# Reworking a nanobody against a Chloroflexia nucleotidyltransferase

The surface this nanobody covers, on a nucleotidyltransferase from a Chloroflexia bacterium, is mostly β-strand, with tryptophans and aliphatic side chains set among charged residues. All structures and outcomes here come from a structure prediction model, and nobody has measured binding.

Target: MSRLYDPEPPITVEVDDQGRPATVTWQRREPVREVVNRWRVDDDWWRVPISRTYYTVRTATALLEIYRDDRAGDWYLQRVID

Starting nanobody: QVQLVESGGGLVQAGGSLRLSCAASGRTLSIIAMGWFRQAPGKERESVAAILGGSGYTHYADSVKGRFTISRDNSKNTVYLQMNSLKPEDTAVYYCAAAVLKGSYSGSSEDYWGQGTQVTVSS

Co-folded model of the target and the binder:
């Protein structure tokens, strides 16, 4: 059990042919049952560029708010929604 | 509603060090960035350091690069500013700030600010 964590931990997301999340690995690899919402966040907060695509996704175990950092292409878990 | 509480300010001699802490609290939040800002008397508030959630991308003002380090703990709710090799020109009120996503499906954020903590560096 790791005690060193990023508050927005990196996750692995496999996308479908339209670029939408299809599989999320956060605790274990799970199919996305539903993409509930998609939206963008674009900001330049005090010289820190923010360019992200957010999704709310439903899996068998959770409702997750995830995002892709558009600049680097990496994915992160923002929070677990119950 | 986000509350930010700074601590760690004080009086220190030039060349010394201080570590500022900022604890965020409130209902479940999508904090996407946190940072430290400062304002000396008669000057505009300026950014000192900021850190992006997720990637951990950081930005520092040129005047503090190599001397100050921003970091977050395992919780996204606390940020630190390690200030080394302090100079009298670092004297200011230091504010913690957070960018928080506005409600559902918003493409914009709101800024939340702490009360500020005084840092005074004597020669």
């Amino acid at each position: 059990m790791s005690r060193l964590y990023d508050p927005e931990p990196p996750i692995t997301v496999e996308v479908d042919d339209q670029g939408r999340p299809a599989t999320v690995t956060w605790q274990r690899r799970e199919p996305v049952r539903e993409v509930v919402n998609r939206w963008r966040v674009d900001d330049d907060w005090w010289r820190v560029p923010i360019s992200r695509t957010y999704y709310t996704v439903r899996t068998a175990t959770a409702l997750l708010e995830i995002y892709r950092d558009d600049r680097a292409g990496d994915w992160y878990l923002q929070r677990v929604i119950d | 509603q986000v509350q930010l509480v700074e601590s760690g300010g004080g009086l220190v001699q030039a060349g010394g060090s201080l570590r500022l802490s900022c604890a965020a609290s409130g209902r479940t939040l999508s904090i996407i960035a946190m940072g430290w800002f400062r304002q000396a008397p008669g000057k505009e508030r300026e950014s000192v350091a900021a850190i992006l959630g997720g990637s951990g991308y950081t930005h520092y003002a040129d005047s503090v690069k190599g001397r100050f380090t921003i970091s977050r703990d395992n919780s996204k709710n606390t940020v630190y500013l390690q200030m080394n090799s302090l100079k009298p020109e670092d004297t200011a009120v230091y504010y913690c700030a957070a960018a928080v996503l506005k409600g559902s499906y918003s493409g914009s954020s709101e800024d939340y600010w702490g009360q500020g903590t005084q840092v005074t560096v004597s020669s």

Numbering is sequential along each chain and follows no antibody scheme. Every change is in the binder, and each variant is compared with the baseline, the best design so far.

## Ile31Arg and Ser55Thr

Ile31 in CDR1 grazes target Glu8 and Gln78, while Ser55 in CDR2 just reaches target Asp69 and Tyr76. Predicted binding deteriorates, so the baseline stays. The variant cannot be placed reliably, leaving no contacts to explain why.

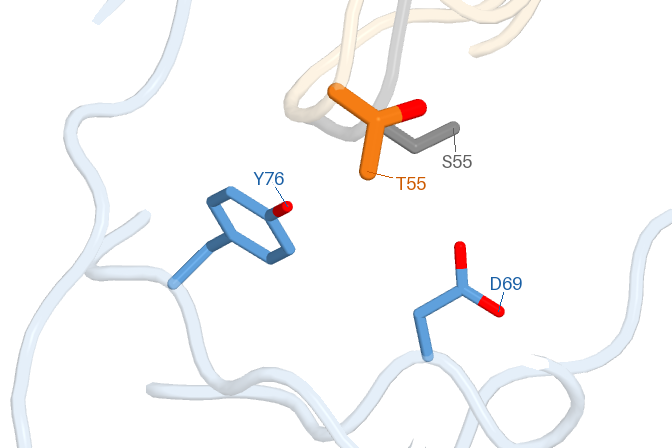
Ser55Thr beside target Asp69 and Tyr76, with the old side chain gray, the new one orange and target residues blue. In every panel, a dashed line is a polar contact in that particular model; only those that persist from model to model count as bonds in the text.

## Ser30His, Gly35Trp, Tyr57Val and Ser106Phe

In CDR1, Ser30 hydrogen-bonds to target Glu65 and touches Gln78, and Gly35 grazes target Trp45. Tyr57 in CDR2 rests on target Val48 and Pro49, and Ser106 in CDR3 makes a backbone hydrogen bond to target Trp39.

The computed verdict is strongly destabilizing for binding, with no dependable pose. Tryptophan may be too large for the glycine's space, though any of these changes could contribute.

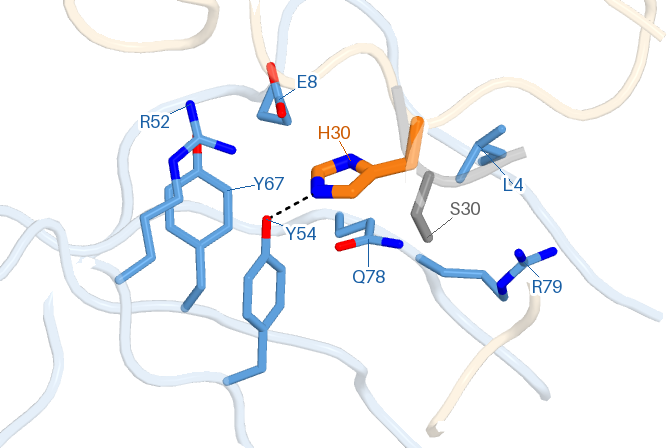
Ser30His with target Leu4, Glu8, Gln78 and Arg79.

## Ile31Lys, Gly35Val, Tyr105Asn and Gly107Gln

Ile31 and Gly35 make only light contact. In CDR3, Tyr105 lies against target Asn37 and Trp39, and Gly107 skims target Arg40, Val41 and Asp42.

Predicted affinity is greatly reduced, and the binder's placement is uncertain. Crowding at the glycines or loss of the aromatic ring could be responsible.

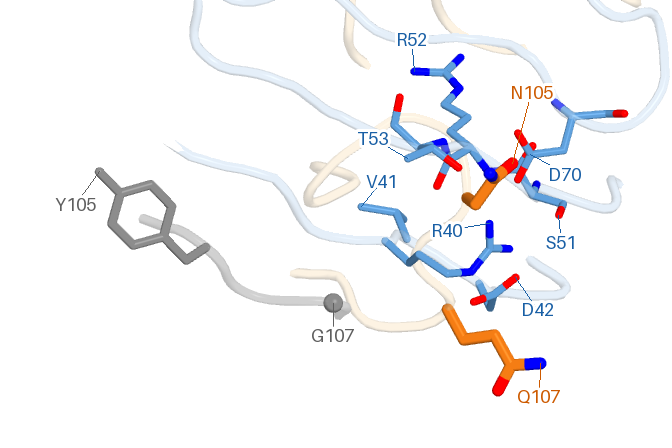
Tyr105Asn and Gly107Gln, laid onto the baseline pose, with target Arg40, Val41 and Asp42.

## Ala50Val and Ser55Thr

Ala50 in CDR2 sits against target Trp45, and Ser55 lies at the edge of target Asp69 and Tyr76. This form is predicted to grip more tightly and becomes the baseline.

Val50 touches both Trp45 and Val48 of the target, and Thr55 meets target Tyr76, although binder His59 leaves target Arg47. The added methyl groups plausibly bury more nonpolar surface, but neither change can be credited alone.

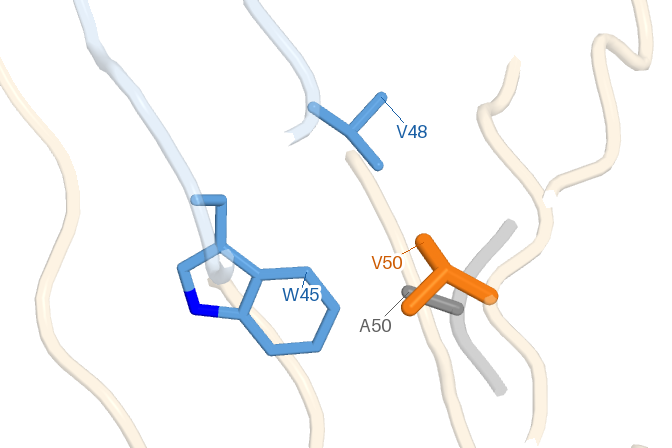
Ala50Val with target Trp45 and Val48.

## Ile32Ser, Val50Ala, Leu52Ala and Gly54Leu

Ile32 in CDR1 touches target Ile50. In CDR2, Val50 and Leu52 together cover target Trp45, Val48 and Ile50, and the Gly54 backbone hydrogen-bonds to target Glu8. Relative to the baseline, modelled affinity is sharply lowered.

The binder shifts. Ala50 loses target Val48, Ala52 hardly reaches it, and Leu54 leans on target Glu8 and Tyr76. The backbone bond from binder Gly53 to target Arg52 also goes. Shrinking the hydrophobic side chains probably costs more than new contacts elsewhere repay.

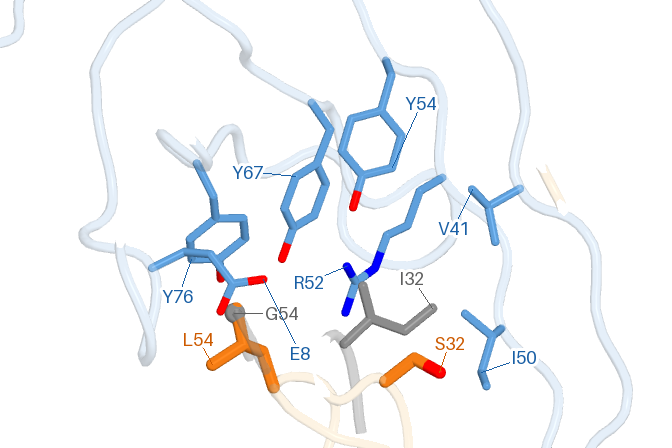
Gly54Leu and Ile32Ser with target Glu8, Ile50, Arg52 and Tyr76.

## Ala99Tyr, Leu101Ile, Ser104Tyr and Ser106Pro

All are in CDR3. Ala99 touches target Trp45, Leu101 covers target Val41 and Tyr54, Ser104 grazes target Arg79, and Ser106 has its backbone bond to target Trp39. Once these changes are made, the binder is expected to grip more tightly, and they all enter the baseline.

Tyr99 lies against target Asp43, Trp45 and Ile50 and hydrogen-bonds to that aspartate. Tyr104 meets target Trp39 and Glu65, Ile101 keeps target Tyr54, and binder Ile32 picks up target Val41. Pro106 makes little contact, and binder Ser109 loses its bond to target Asp43. Tyrosine's ring and hydroxyl probably suit these mixed aromatic and acidic patches, though the gain belongs to the whole set.

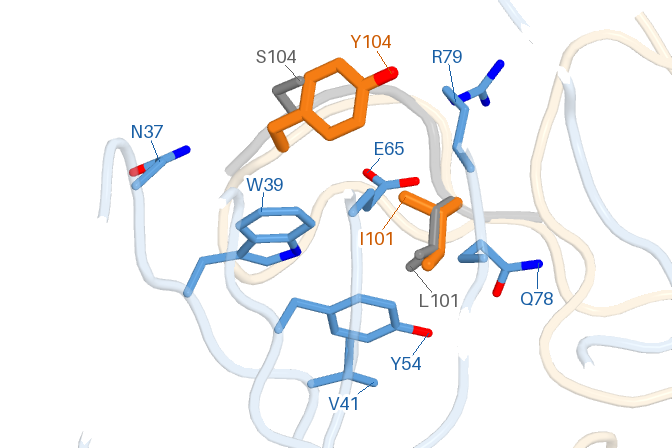
Ser104Tyr and Leu101Ile with target Trp39, Val41, Tyr54 and Glu65.

## Gly54Gln, Tyr99Met, Tyr104Ile and Tyr105Met

Gly54 bonds to target Glu8 and Tyr99 to target Asp43. Tyr104 rests on target Glu65 and on Trp39, which Tyr105 now only brushes. Computed binding deteriorates badly.

Gln54 hydrogen-bonds to target Asp6, Met99 keeps the packing without the hydrogen bond, and Ile104 and Met105 find no lasting contact. Stripping these tyrosines from CDR3 is a likely contributor.

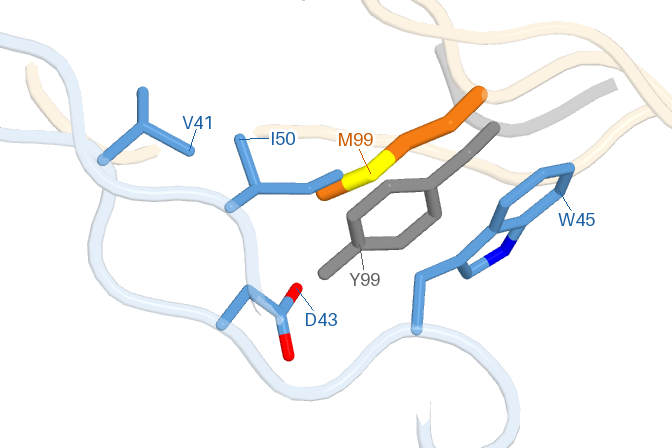
Tyr99Met with target Val41, Asp43, Trp45 and Ile50.

## Ile32Thr and Tyr99Leu

Ile32 contacts target Val41 and Ile50, with a backbone bond to target Arg52. Tyr99 spans target Asp43, Trp45 and Ile50.

The pair is predicted to be strongly destabilizing for binding, and no trustworthy pose emerges. Both old side chains meet target Ile50, so the changes may weaken the same patch.

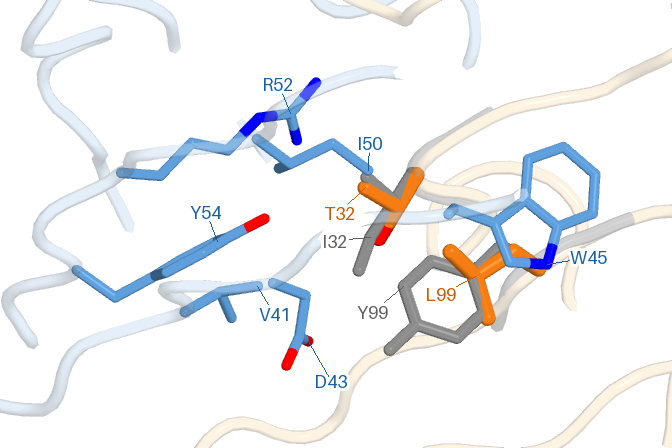
Tyr99Leu and Ile32Thr, laid onto the baseline pose, with target Asp43, Trp45 and Ile50.

## Ile32Ser and Val50Ala

Ile32 covers target Val41 and Ile50, while Val50 covers target Trp45 and Val48. Predicted affinity is much reduced.

Ser32 hydrogen-bonds to target Arg52 but gives up the nonpolar contacts, and Ala50 retains only target Val48. Binder Gly53 and Gly54 lose their backbone bonds to the target. New polar contacts appear to be a poor trade for hydrophobic bulk here.

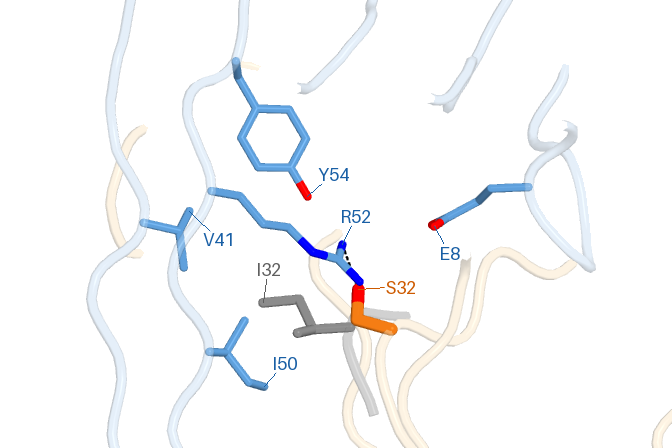
Ile32Ser with target Val41, Ile50 and Arg52.

## Ile32Ser, Val50Ala, Gly54Leu and Tyr104Ala

The same pair now comes with changes at Gly54, bonded to target Glu8, and Tyr104, lying on target Trp39 and Glu65. This form is modelled as gripping far less tightly.

The binder moves, Leu54 meets target Tyr76, and Ala104 scarcely reaches the tyrosine's partners. Since the pair alone already does badly, the cost of the added changes is unclear.

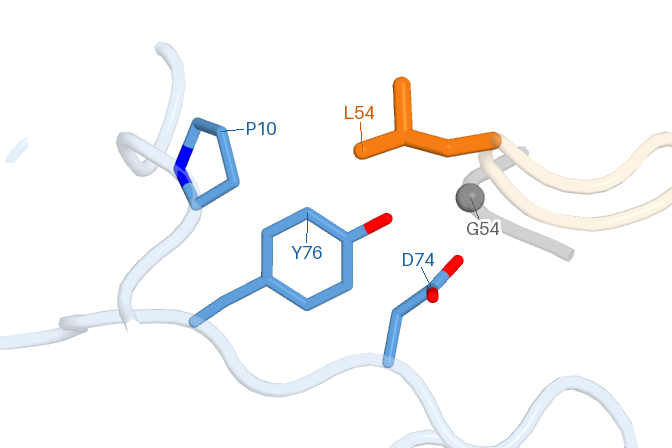
Gly54Leu, with the baseline laid onto the new pose, beside target Pro10, Asp74 and Tyr76.

## Gly35Ala and Tyr104Phe

Consider adding a methyl at Gly35, which grazes target Trp45, and removing the hydroxyl of Tyr104, which contacts target Trp39 and Glu65. Predicted affinity is greatly lowered.

Phe104 keeps target Trp39 but loses Glu65. Ala35 touches target Trp45, while framework Phe37 loses that ring and framework Ser47 and Trp113 lose target Trp46. The methyl may push the tryptophans off the framework, but the missing hydroxyl could matter too.

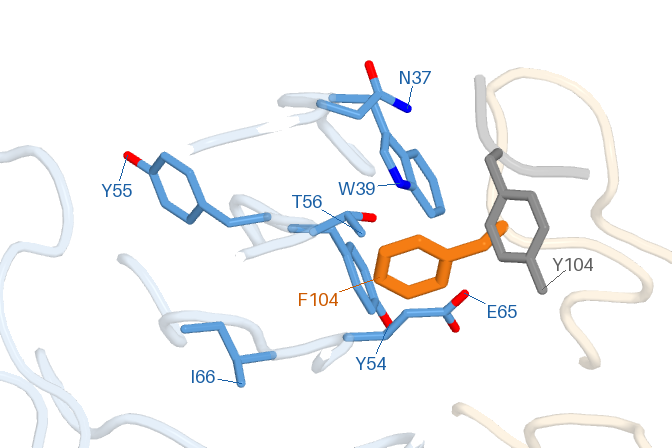
Tyr104Phe with target Asn37, Trp39, Tyr54 and Glu65.

## Tyr99Lys and Pro106Ser

Tyr99 bonds to target Asp43 and covers Trp45 and Ile50, while Pro106 skims target Trp39 and Arg40. With both replaced, the binder is expected to grip far more loosely.

Lys99 forms a salt bridge with target Asp43 and keeps Trp45 but loses Ile50. Ser106 has no steady partner. Charge pairing probably cannot repay the lost ring and the cost of partly burying a lysine.

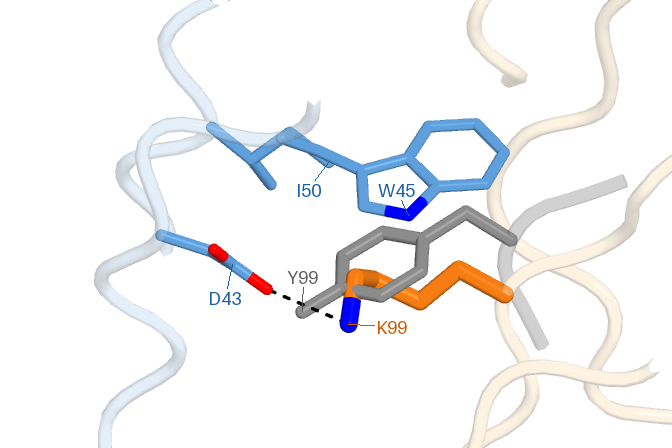
Tyr99Lys with target Asp43, Trp45 and Ile50.

## Tyr99Phe and Tyr105Ser

Tyr99 hydrogen-bonds to target Asp43, and Tyr105 lightly touches target Trp39. Predicted binding deteriorates versus the baseline.

Phe99 preserves the packing but not the bond, and Ser105 makes no stable contact. The drop is milder than in the variants carrying methionine, leucine or lysine at 99. That suggests both ring and hydroxyl help, although the accompanying changes differ.

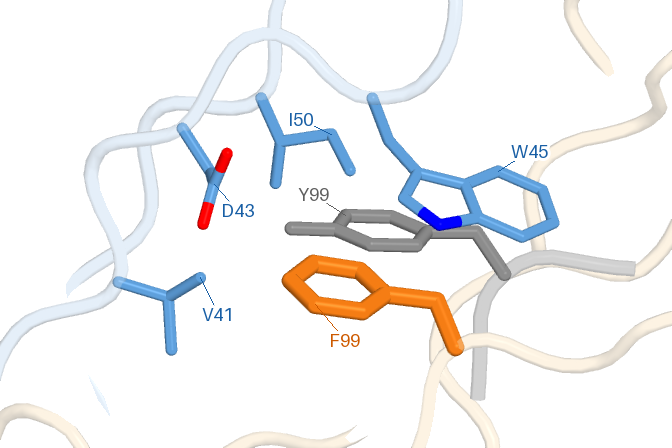
Tyr99Phe with target Val41, Asp43, Trp45 and Ile50.

## Arg27Lys and Ser30His

In CDR1, Arg27 brushes target Leu4 and Ser30 sits against target Gln78. The computed effect on binding is strongly destabilizing.

Lys27 has no consistent partner, while His30 keeps target Gln78, reaches Leu4 and hydrogen-bonds to Glu65. These contacts do not explain the loss.

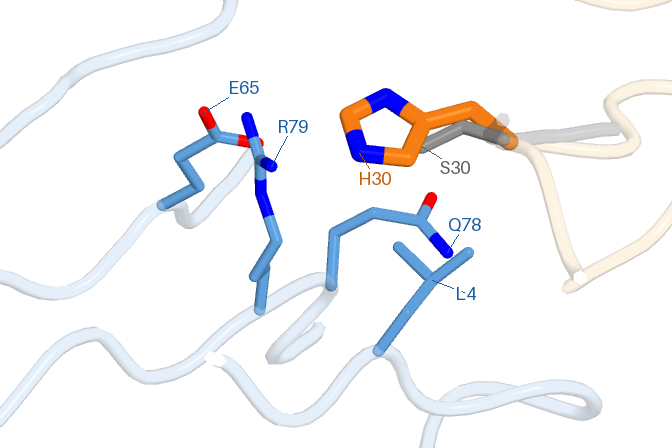
Ser30His with target Leu4, Glu65, Gln78 and Arg79.

## Gly54Ile and Ser109Gln

Gly54 bonds through its backbone to target Glu8, and Ser109 in CDR3 now has no steady contact. Modelled affinity is reduced.

Ile54 lies against target Pro7, Glu8 and Tyr76, and Gln109 reaches target Val41, but the backbone bonds from binder positions 53 and 54 disappear. Every variant replacing Gly54 loses them, so glycine may allow the loop shape they require.

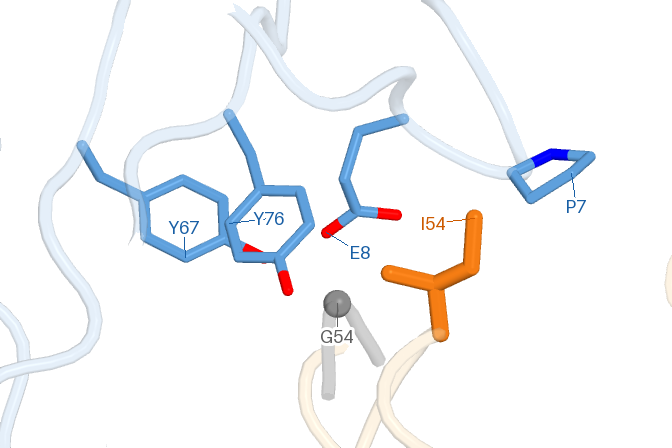
Gly54Ile with target Pro7, Glu8, Tyr67 and Tyr76.

## Leu52Asn and Tyr104Arg

Leu52 covers target Val48 and Ile50, and Tyr104 covers target Trp39 and Glu65. This form is predicted to grip much less tightly.

Asn52 trades its packing for a hydrogen bond to the backbone of target Pro49. Arg104 keeps target Glu65 but leaves Trp39 and sits against the target's positively charged Arg79. Lost hydrophobic cover and charge repulsion are both plausible causes.

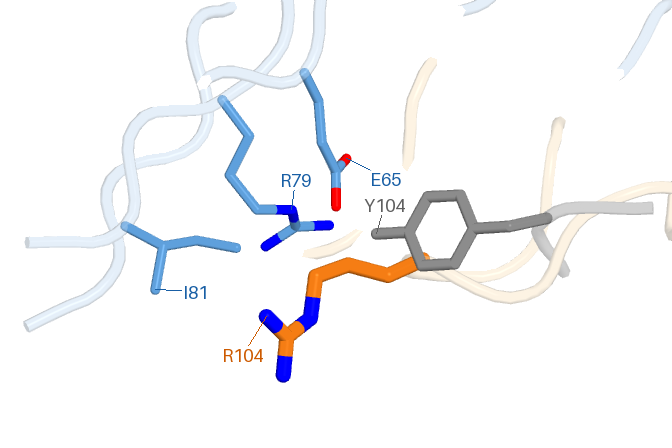
Tyr104Arg, with the baseline laid onto the new pose, beside target Glu65, Arg79 and Ile81.

## The resulting design and what the target favors

The best design carries Ala50Val, Ser55Thr, Ala99Tyr, Leu101Ile, Ser104Tyr and Ser106Pro. Its predicted binding is far better than the starting nanobody's, with moderate confidence in the modelled interface.

Final nanobody: QVQLVESGGGLVQAGGSLRLSCAASGRTLSIIAMGWFRQAPGKERESVAVILGGTGYTHYADSVKGRFTISRDNSKNTVYLQMNSLKPEDTAVYYCAAYVIKGYYPGSSEDYWGQGTQVTVSS

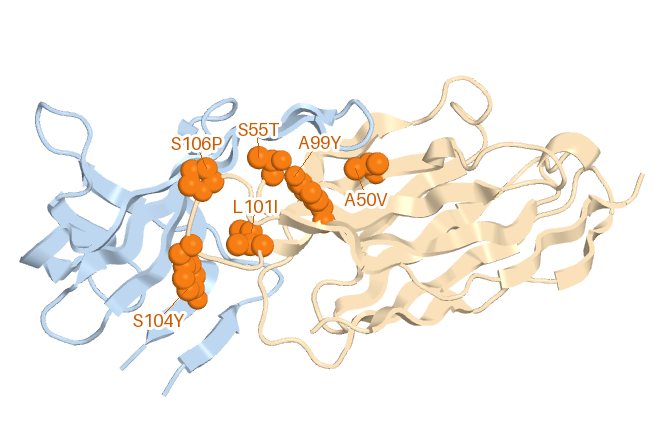
The final complex, with the target pale blue, the binder pale orange and side chains that differ from the start as orange spheres.

The predictions favor a hydrophobic cradle for target Trp45 and Trp46, built from binder Ala33, Phe37, Val50, Ala97, Tyr99 and Trp113, with a hydrogen bond from binder Asp111. Beside it, they favor branched nonpolar side chains at binder positions 32, 50 and 52 to cover target Val41, Val48 and Ile50. Tyrosine is preferred at binder 99 and 104, where each meets a tryptophan and an acidic residue, as is glycine at 35 and 54.

Because the changes come in groups, these single-position preferences are inferences. On that footing, the predictions argue against small or polar residues over the hydrophobic patch, bulk at those glycines, histidine at binder 30 and positive charge at binder 99 or 104, even when the replacement adds a contact.